The surface this nanobody covers on its target, a bacterial MerR family transcriptional regulator, is mostly helical. One helix presents several arginines beside smaller and aromatic side chains, while neighbouring helices and loops add a largely hydrophobic patch. The structures and the changes in binding described here all come from computational prediction, and none is measured.

Target sequence: MAYYSIGDVAERCGINPVTLRAWQRRYGLLKPQRSEGGHRLFDEEDIQRIEEIKRWISNGVPVGKVKSITGNHQPGYGR

Starting nanobody: QVQLVETGGGLVQAGGSLRLSCATSGFNFRFEILGWYRQAPGKERELVASIDSSGSTDYADSVKGRFTISRDNAKNTISLEMNSLKPDDTAVYYCNIGDGEEPDVENWGQGTQVTVSS

Here is the predicted structure of the unmutated complex.
Amino acid sequence: MAYYSIGDVAERCGINPVTLRAWQRRYGLLKPQRSEGGHRLFDEEDIQRIEEIKRWISNGVPVGKVKSITGNHQPGYGR
Amino acid sequence: QVQLVETGGGLVQAGGSLRLSCATSGFNFRFEILGWYRQAPGKERELVASIDSSGSTDYADSVKGRFTISRDNAKNTISLEMNSLKPDDTAVYYCNIGDGEEPDVENWGQGTQVTVSS
């Protein structure tokens, strides 16, 4: 599994690292892994999650409401 | 390349008003949290107000009720309307990406001086 730093993800996704940290801290939208040094490690699923968040914001959804729309979905769970 | 250009500062009497503007470029403005900061001589730079992508705002206690932050996603600008100005508001004002917890320290603009005389 490939991991990316917050700087790599920021550049790739076009979102400032400060804002990515706020998406995690303030809105609970992201849960990247942590290195032994405490740095956030993003995988491809995290990157797809960031692009999904951008899509909801672009469609007019308040960033504070995105979790309630997307966070109830968990791929791979049976019902 | 991120650019942040602050305008609208000046000299004003206590009780007066000013409106600051921040022109931005080089980043995806509509997704970012942005804020106004200020730095008085001999003091650390502090957050004054922030605004998220949905328009939700937060203010320092010292400016609540007097200052209003706004954003214009069509023009990629944020503004700070400052009313009931006090000498203690004298500072250089900066805009930047962030909400005060961890501002983007690599992209500070020149700032705009606000001086409030008594």

Each step makes substitutions in the template, the best design so far. Residues belong to the nanobody unless marked as the target's.

Step 1 makes S53→N/D104→E. In CDR2, S53 only grazes target I57 and V63, while D104 in CDR3 hydrogen-bonds to target N16 and rests against target V18. The variant's predicted grip is looser than before, so the starting design remains the template. N53 settles against target V63, but E104 holds no lasting contact, a loss that may outweigh the added packing.

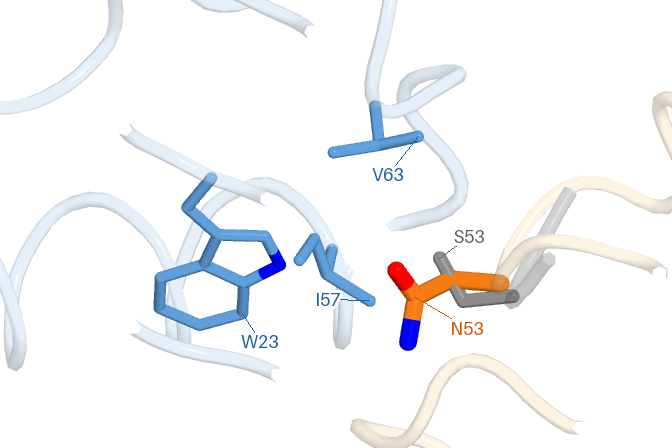
S53→N beside target W23, I57 and V63, with the old side chain gray, the new one orange and target residues blue. These views use one predicted model apiece and draw its polar contacts as dashes; the discussion ignores those that don't recur across predictions.

Step 2 makes N28→Q/E102→D. N28 in CDR1 hydrogen-bonds to the backbone of target G14, and E102 in CDR3 forms a salt bridge with target R21. For predicted binding, the pair is beneficial, and it enters the template. Q28 reaches the backbones of both target C13 and G14. D102 keeps the bridge and, along with I97 and V105, now touches target V18. The longer amide and shorter acid may each fit better, though their effects are not separated.

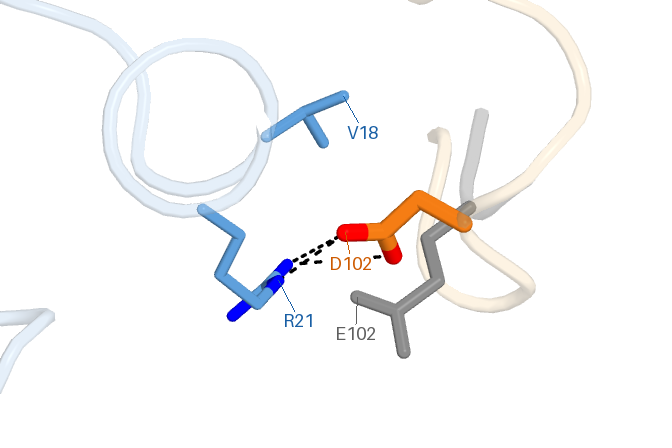
E102→D beside target V18 and R21.

Step 3 makes R30→I/P103→T. R30 in CDR1 leans on target S58, and P103 in CDR3 has no stable partner. The variant is expected to bind more avidly than the template and replaces it. I30 merely brushes target I57 and S58, T103 finds no partner, and two packing contacts elsewhere disappear. The contacts do not explain the gain.

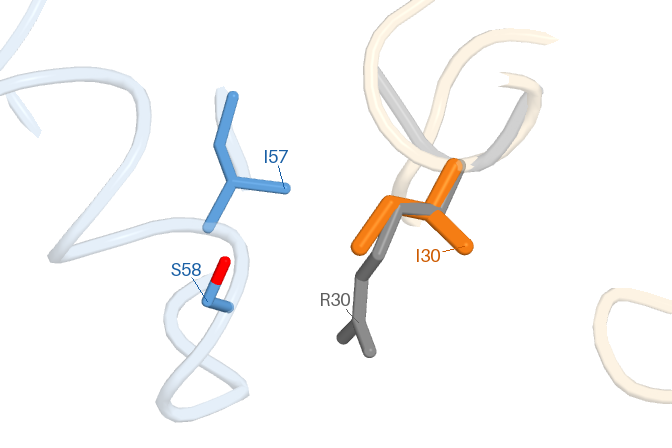
R30→I beside target I57 and S58.

Step 4 makes F31→Y/I33→T/D104→F. In CDR1, F31 nestles among target I15, K54 and I57, while I33 touches target T19 and R26 and bonds to that threonine through its backbone. D104 by now pairs with target R21. Predicted affinity sinks far below the template's, and the variant is dropped. It cannot be placed reliably on the target. Added polarity in CDR1 and the loss of an acid are both plausible causes.

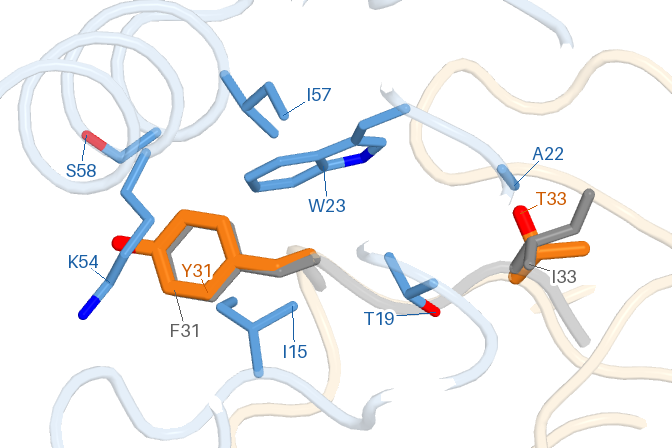
F31→Y/I33→T among target residues including I15, T19, K54 and I57.

Step 5 makes E32→Q/I33→P/D102→E. E32 in CDR1 hydrogen-bonds to target T19 and the backbone of target N16, I33 bonds to target T19, and D102 meets target V18 and R21. The modelled grip is far looser, so the template stands. Q32 keeps its bond to target T19 but releases target N16. P33, which has no backbone NH, loses its hydrogen bond. E102 adds a bridge to target R25, which apparently cannot offset the losses.

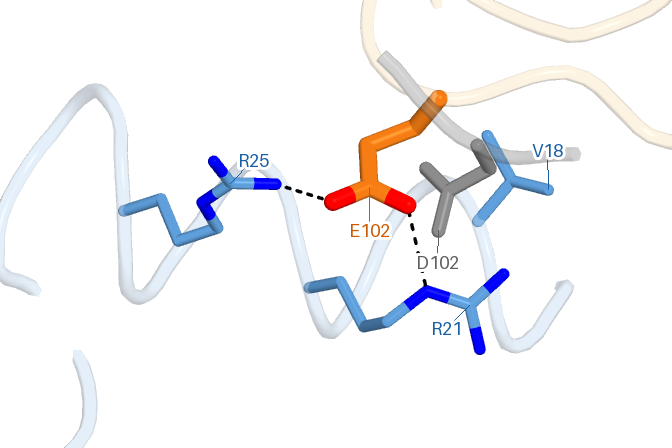
D102→E beside target V18, R21 and R25.

Step 6 makes I33→L/S53→A. I33 lies against target T19 and R26, and S53 skims target I57 and V63. For predicted binding, the pair is neutral, and it is not carried forward. L33 retains the backbone bond to target T19 and the contact with target R26, while A53 hardly reaches target I57. These conservative changes seem to preserve what matters locally.

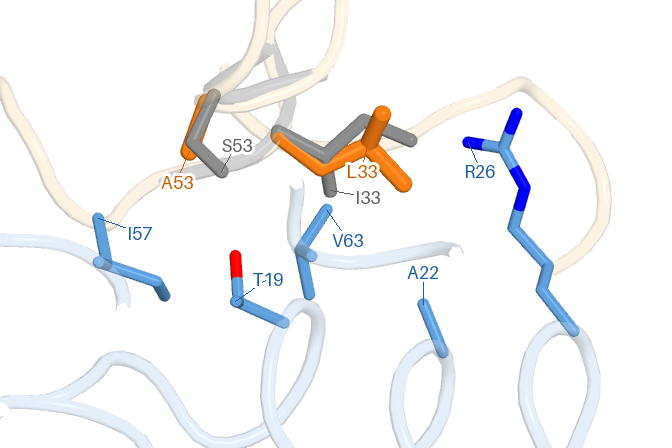
I33→L/S53→A with target T19, A22, R26, I57 and V63.

Step 7 makes I30→P/S54→T. I30 lightly touches target I57 and S58, and S54 in CDR2 sits against target P62. The variant is expected to bind far less avidly than the template and is set aside. T54 adds contact with target V63, but Q28 loses its bond to target C13 and D52 its packing against target Y27. Proline may constrain CDR1, or the branched threonine may shift CDR2.

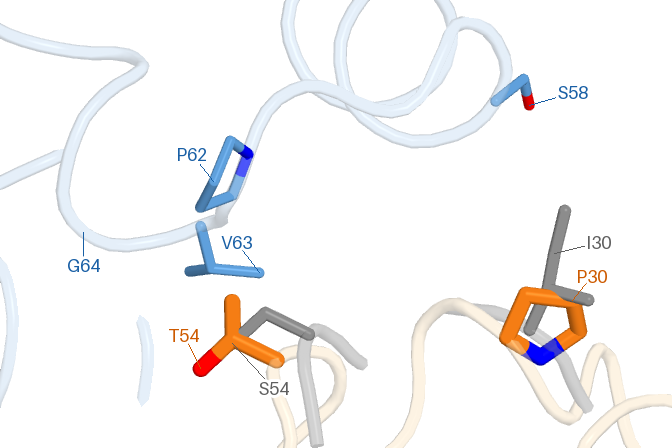
I30→P/S54→T with target S58, P62, V63 and G64.

Step 8 makes S54→T/D104→N, changing the serine against target P62 and an acid paired with target R21. Computed affinity falls below that of the template, which stays. T54 again touches target P62 and V63, and Q28 again loses target C13, this time with no new proline nearby. Neutral N104 cannot form the salt bridge. Either the lost charge or a small displacement by threonine could be responsible.

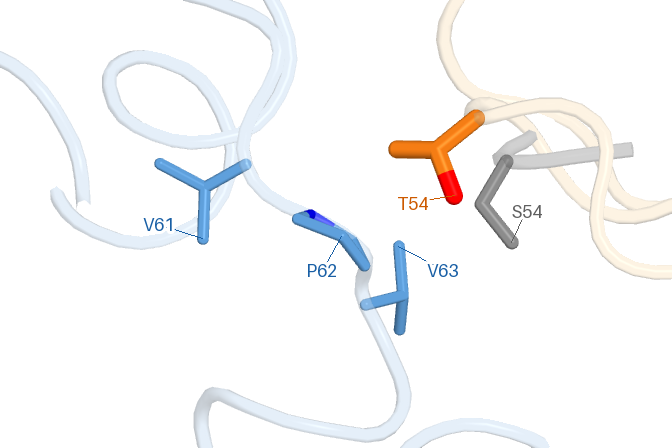
S54→T beside target V61, P62 and V63.

Step 9 makes S53→W/D104→E. S53 sits at the edge of target I57 and V63, and D104 bridges to target R21. The predicted grip is looser than before, and neither substitution is kept. E104 preserves the bridge, and W53 spreads over target W23, Y27, L29, I57 and V63. However, D52 comes off target V63, S54 off target P62 and Q28 off target C13. The large ring seems to gain its contacts by displacing others.

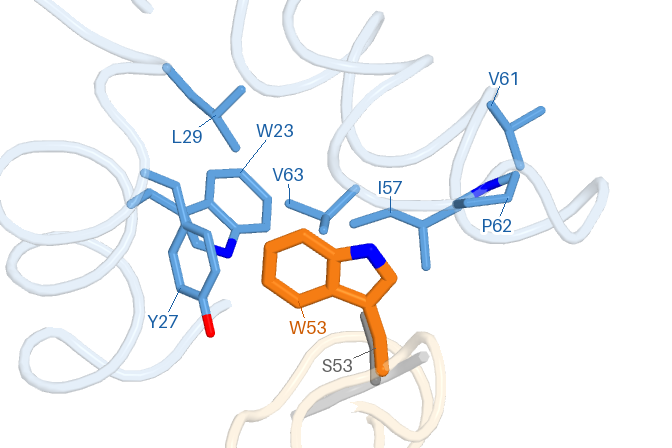
S53→W among target residues including W23, Y27, L29, I57 and V63.

Step 10 makes I33→L/I97→T/D99→E. I33 touches target T19 and R26. In CDR3, I97 covers target N16 and V18, and D99 bridges to target R25 and R26. For predicted binding, the set is strongly detrimental and is discarded. The new residues keep nearly the same partners, while D58 loses a bridge to target R26 and E101 gains one to target R25. Since L33 is tolerated in step 6, suspicion falls on the smaller, polar T97 or the longer E99.

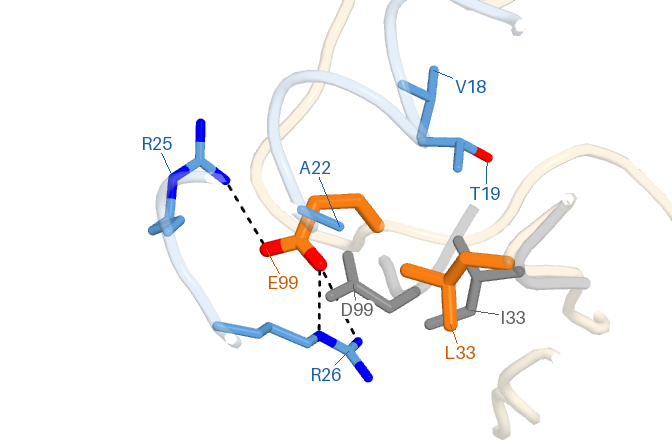
I33→L/D99→E with target V18, T19, A22, R25 and R26.

Step 11 makes Q28→I/D102→E. Q28 bonds to the backbones of target C13 and G14, and D102 contacts target V18 and R21. The variant is expected to bind far less avidly, leaving the template unchanged. I28 has no side-chain hydrogen-bonding group and only grazes target G14. E102 again adds a bridge to target R25. The missing amide is a likely cause, although the longer acid may also carry a cost.

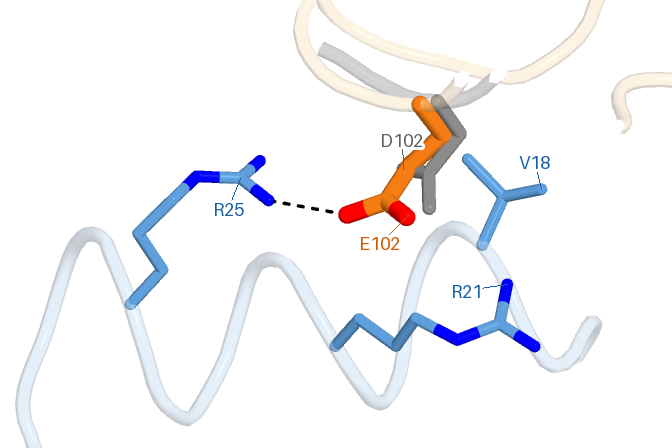
D102→E with target V18, R21 and R25.

Step 12 makes I33→L/T57→S/E101→F. I33 rests on target T19 and R26, T57 in CDR2 has no lasting contact, and E101 in CDR3 lies along target R25. Predicted affinity rises above the template's, and all three substitutions are carried forward. L33 behaves as before, S57 stays free, and F101 lies against target R25. An aromatic ring suits arginine's flat, charged end, so F101 is a plausible source of the gain, but no variant isolates it.

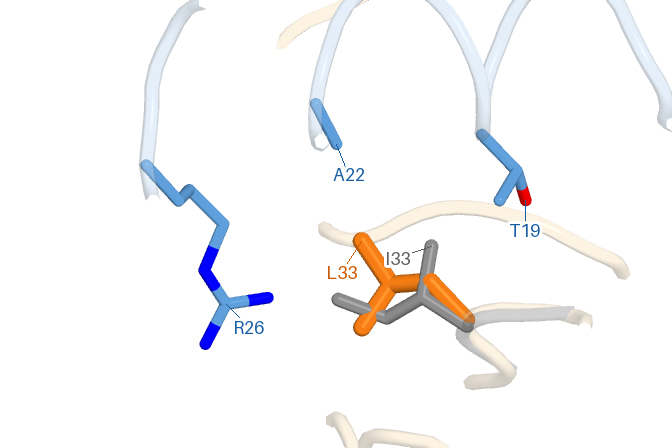
I33→L beside target T19, A22 and R26.

Step 13 makes I30→H/S54→T/F101→I. I30 brushes target I57 and S58, S54 meets target P62, and F101 meets target R25. The modelled grip is much looser, and the template holds. The new residues keep those partners, with T54 adding target V63, but the bridges from D102 to target R25 and from D104 to target R21 break. Removing the ring may unsettle CDR3, though T54 also features in earlier declines.

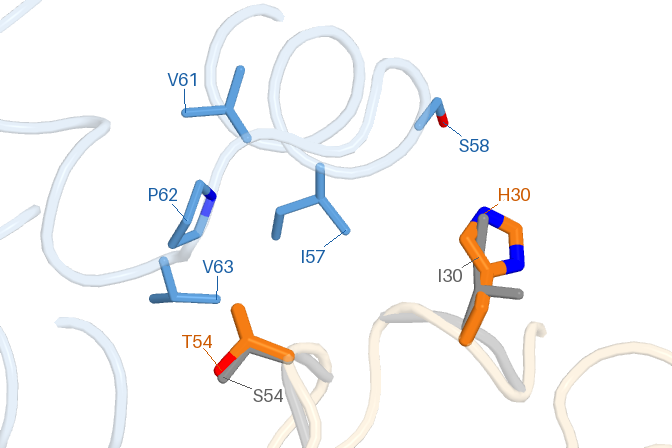
I30→H/S54→T with target I57, S58, V61, P62 and V63.

Step 14 makes E32→P/S54→M/I97→W. E32 bonds to target N16 and T19, S54 touches target P62, and I97 covers target N16 and V18. For predicted binding, the combination is severely detrimental and is not kept. No dependable arrangement of the complex emerges. Proline cannot supply glutamate's hydrogen bonds, and either larger side chain could crowd the interface.

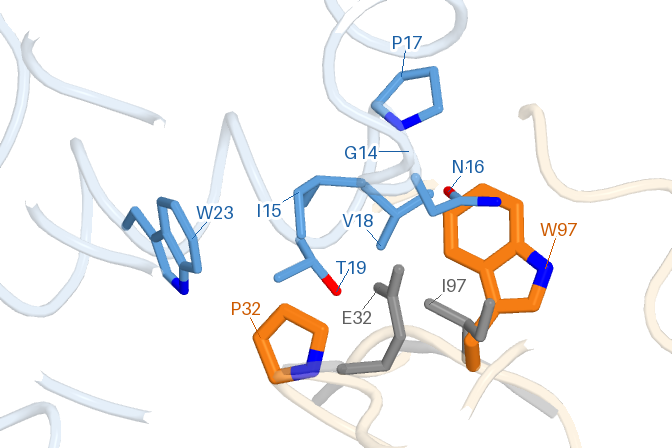
E32→P/I97→W laid onto the template's pose, near target residues including N16, V18 and T19.

Step 15 makes I30→R/G98→L/F101→W. I30 skims target I57 and S58, G98 in CDR3 just reaches target V18, and F101 rests on target R25. The variant is expected to bind far less avidly and is dropped. Its position on the target is too uncertain to read contacts. Since the starting design accommodates R30, added bulk in CDR3 or the loss of glycine's flexibility is the likelier cause.

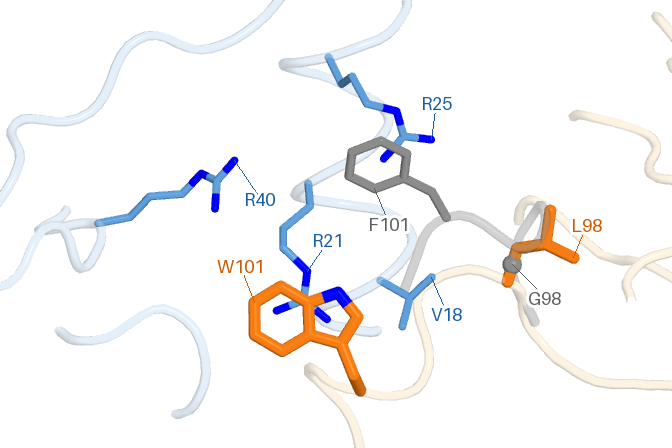
G98→L/F101→W laid onto the template's pose, with target V18, R21, R25 and R40.

Step 16 makes S54→I/G98→Q/D102→E. S54 touches target P62, G98 grazes target V18, and D102 now bridges to both target R21 and R25. Computed affinity drops far below that of the template, which is retained. Again the complex has no trustworthy geometry. Replacing G98 is common to this step and the previous one, suggesting that the loop needs glycine, but the other substitutions may contribute.

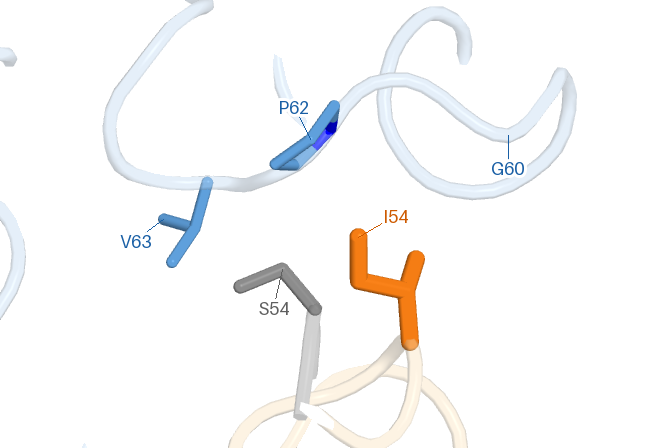
S54→I beside target G60, P62 and V63.

Step 17 makes S53→N/S54→L/I97→L. S53 lightly touches target I57 and V63, S54 meets target P62, and I97 covers target N16 and V18. The predicted grip is far looser, and the template stays. N53 bonds to the backbones of target V61 and V63, and L54 spreads over target G60 to P62. Meanwhile L97 leaves target V18, L33 leaves target R26, and the hydrogen bonds from D52 to target Y27 and from Q28 to target C13 vanish. A bulkier CDR2 may draw the nanobody away from its other anchors.

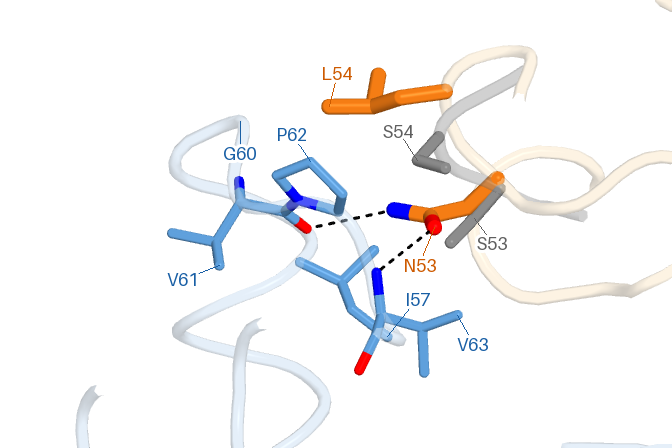
S53→N/S54→L with target I57, G60, V61, P62 and V63.

The best design is the template from step 12, carrying N28→Q/R30→I/I33→L/T57→S/E101→F/E102→D/P103→T. It is predicted to bind far better than the starting nanobody, with a confidently modelled interface.

Final sequence: QVQLVETGGGLVQAGGSLRLSCATSGFQFIFELLGWYRQAPGKERELVASIDSSGSSDYADSVKGRFTISRDNAKNTISLEMNSLKPDDTAVYYCNIGDGFDTDVENWGQGTQVTVSS

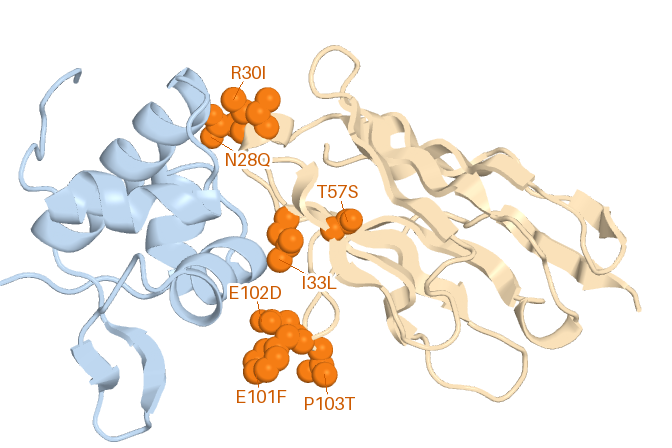
The final complex, with the target pale blue, the nanobody pale orange and side chains that differ from the start as orange spheres.

In CDR1, the predictions favor a long amide at 28 for the backbone of target C13 and G14, and phenylalanine at 31 against target I15, K54 and I57. They also favor glutamate at 32 for target N16 and T19, and leucine or isoleucine at 33 with its backbone free to bond to target T19. In CDR2, small residues at 53 and 54 appear to suit the patch around target P62 and V63, with D52 bonding to target Y27 and D58 pairing with target R26.

In CDR3, the preferred arrangement is isoleucine at 97 over target N16 and V18, glycine at 98, and phenylalanine at 101 against target R25. Aspartates at 99, 102 and 104 complement the charges of target R21, R25 and R26.

The predictions disfavor variants that put proline in CDR1, enlarge 53 or 54, replace G98, or lengthen or neutralize the CDR3 aspartates. Because the substitutions come in groups, each preference is an inference. On this surface, added contacts that cost existing ones repeatedly go with weaker predicted binding.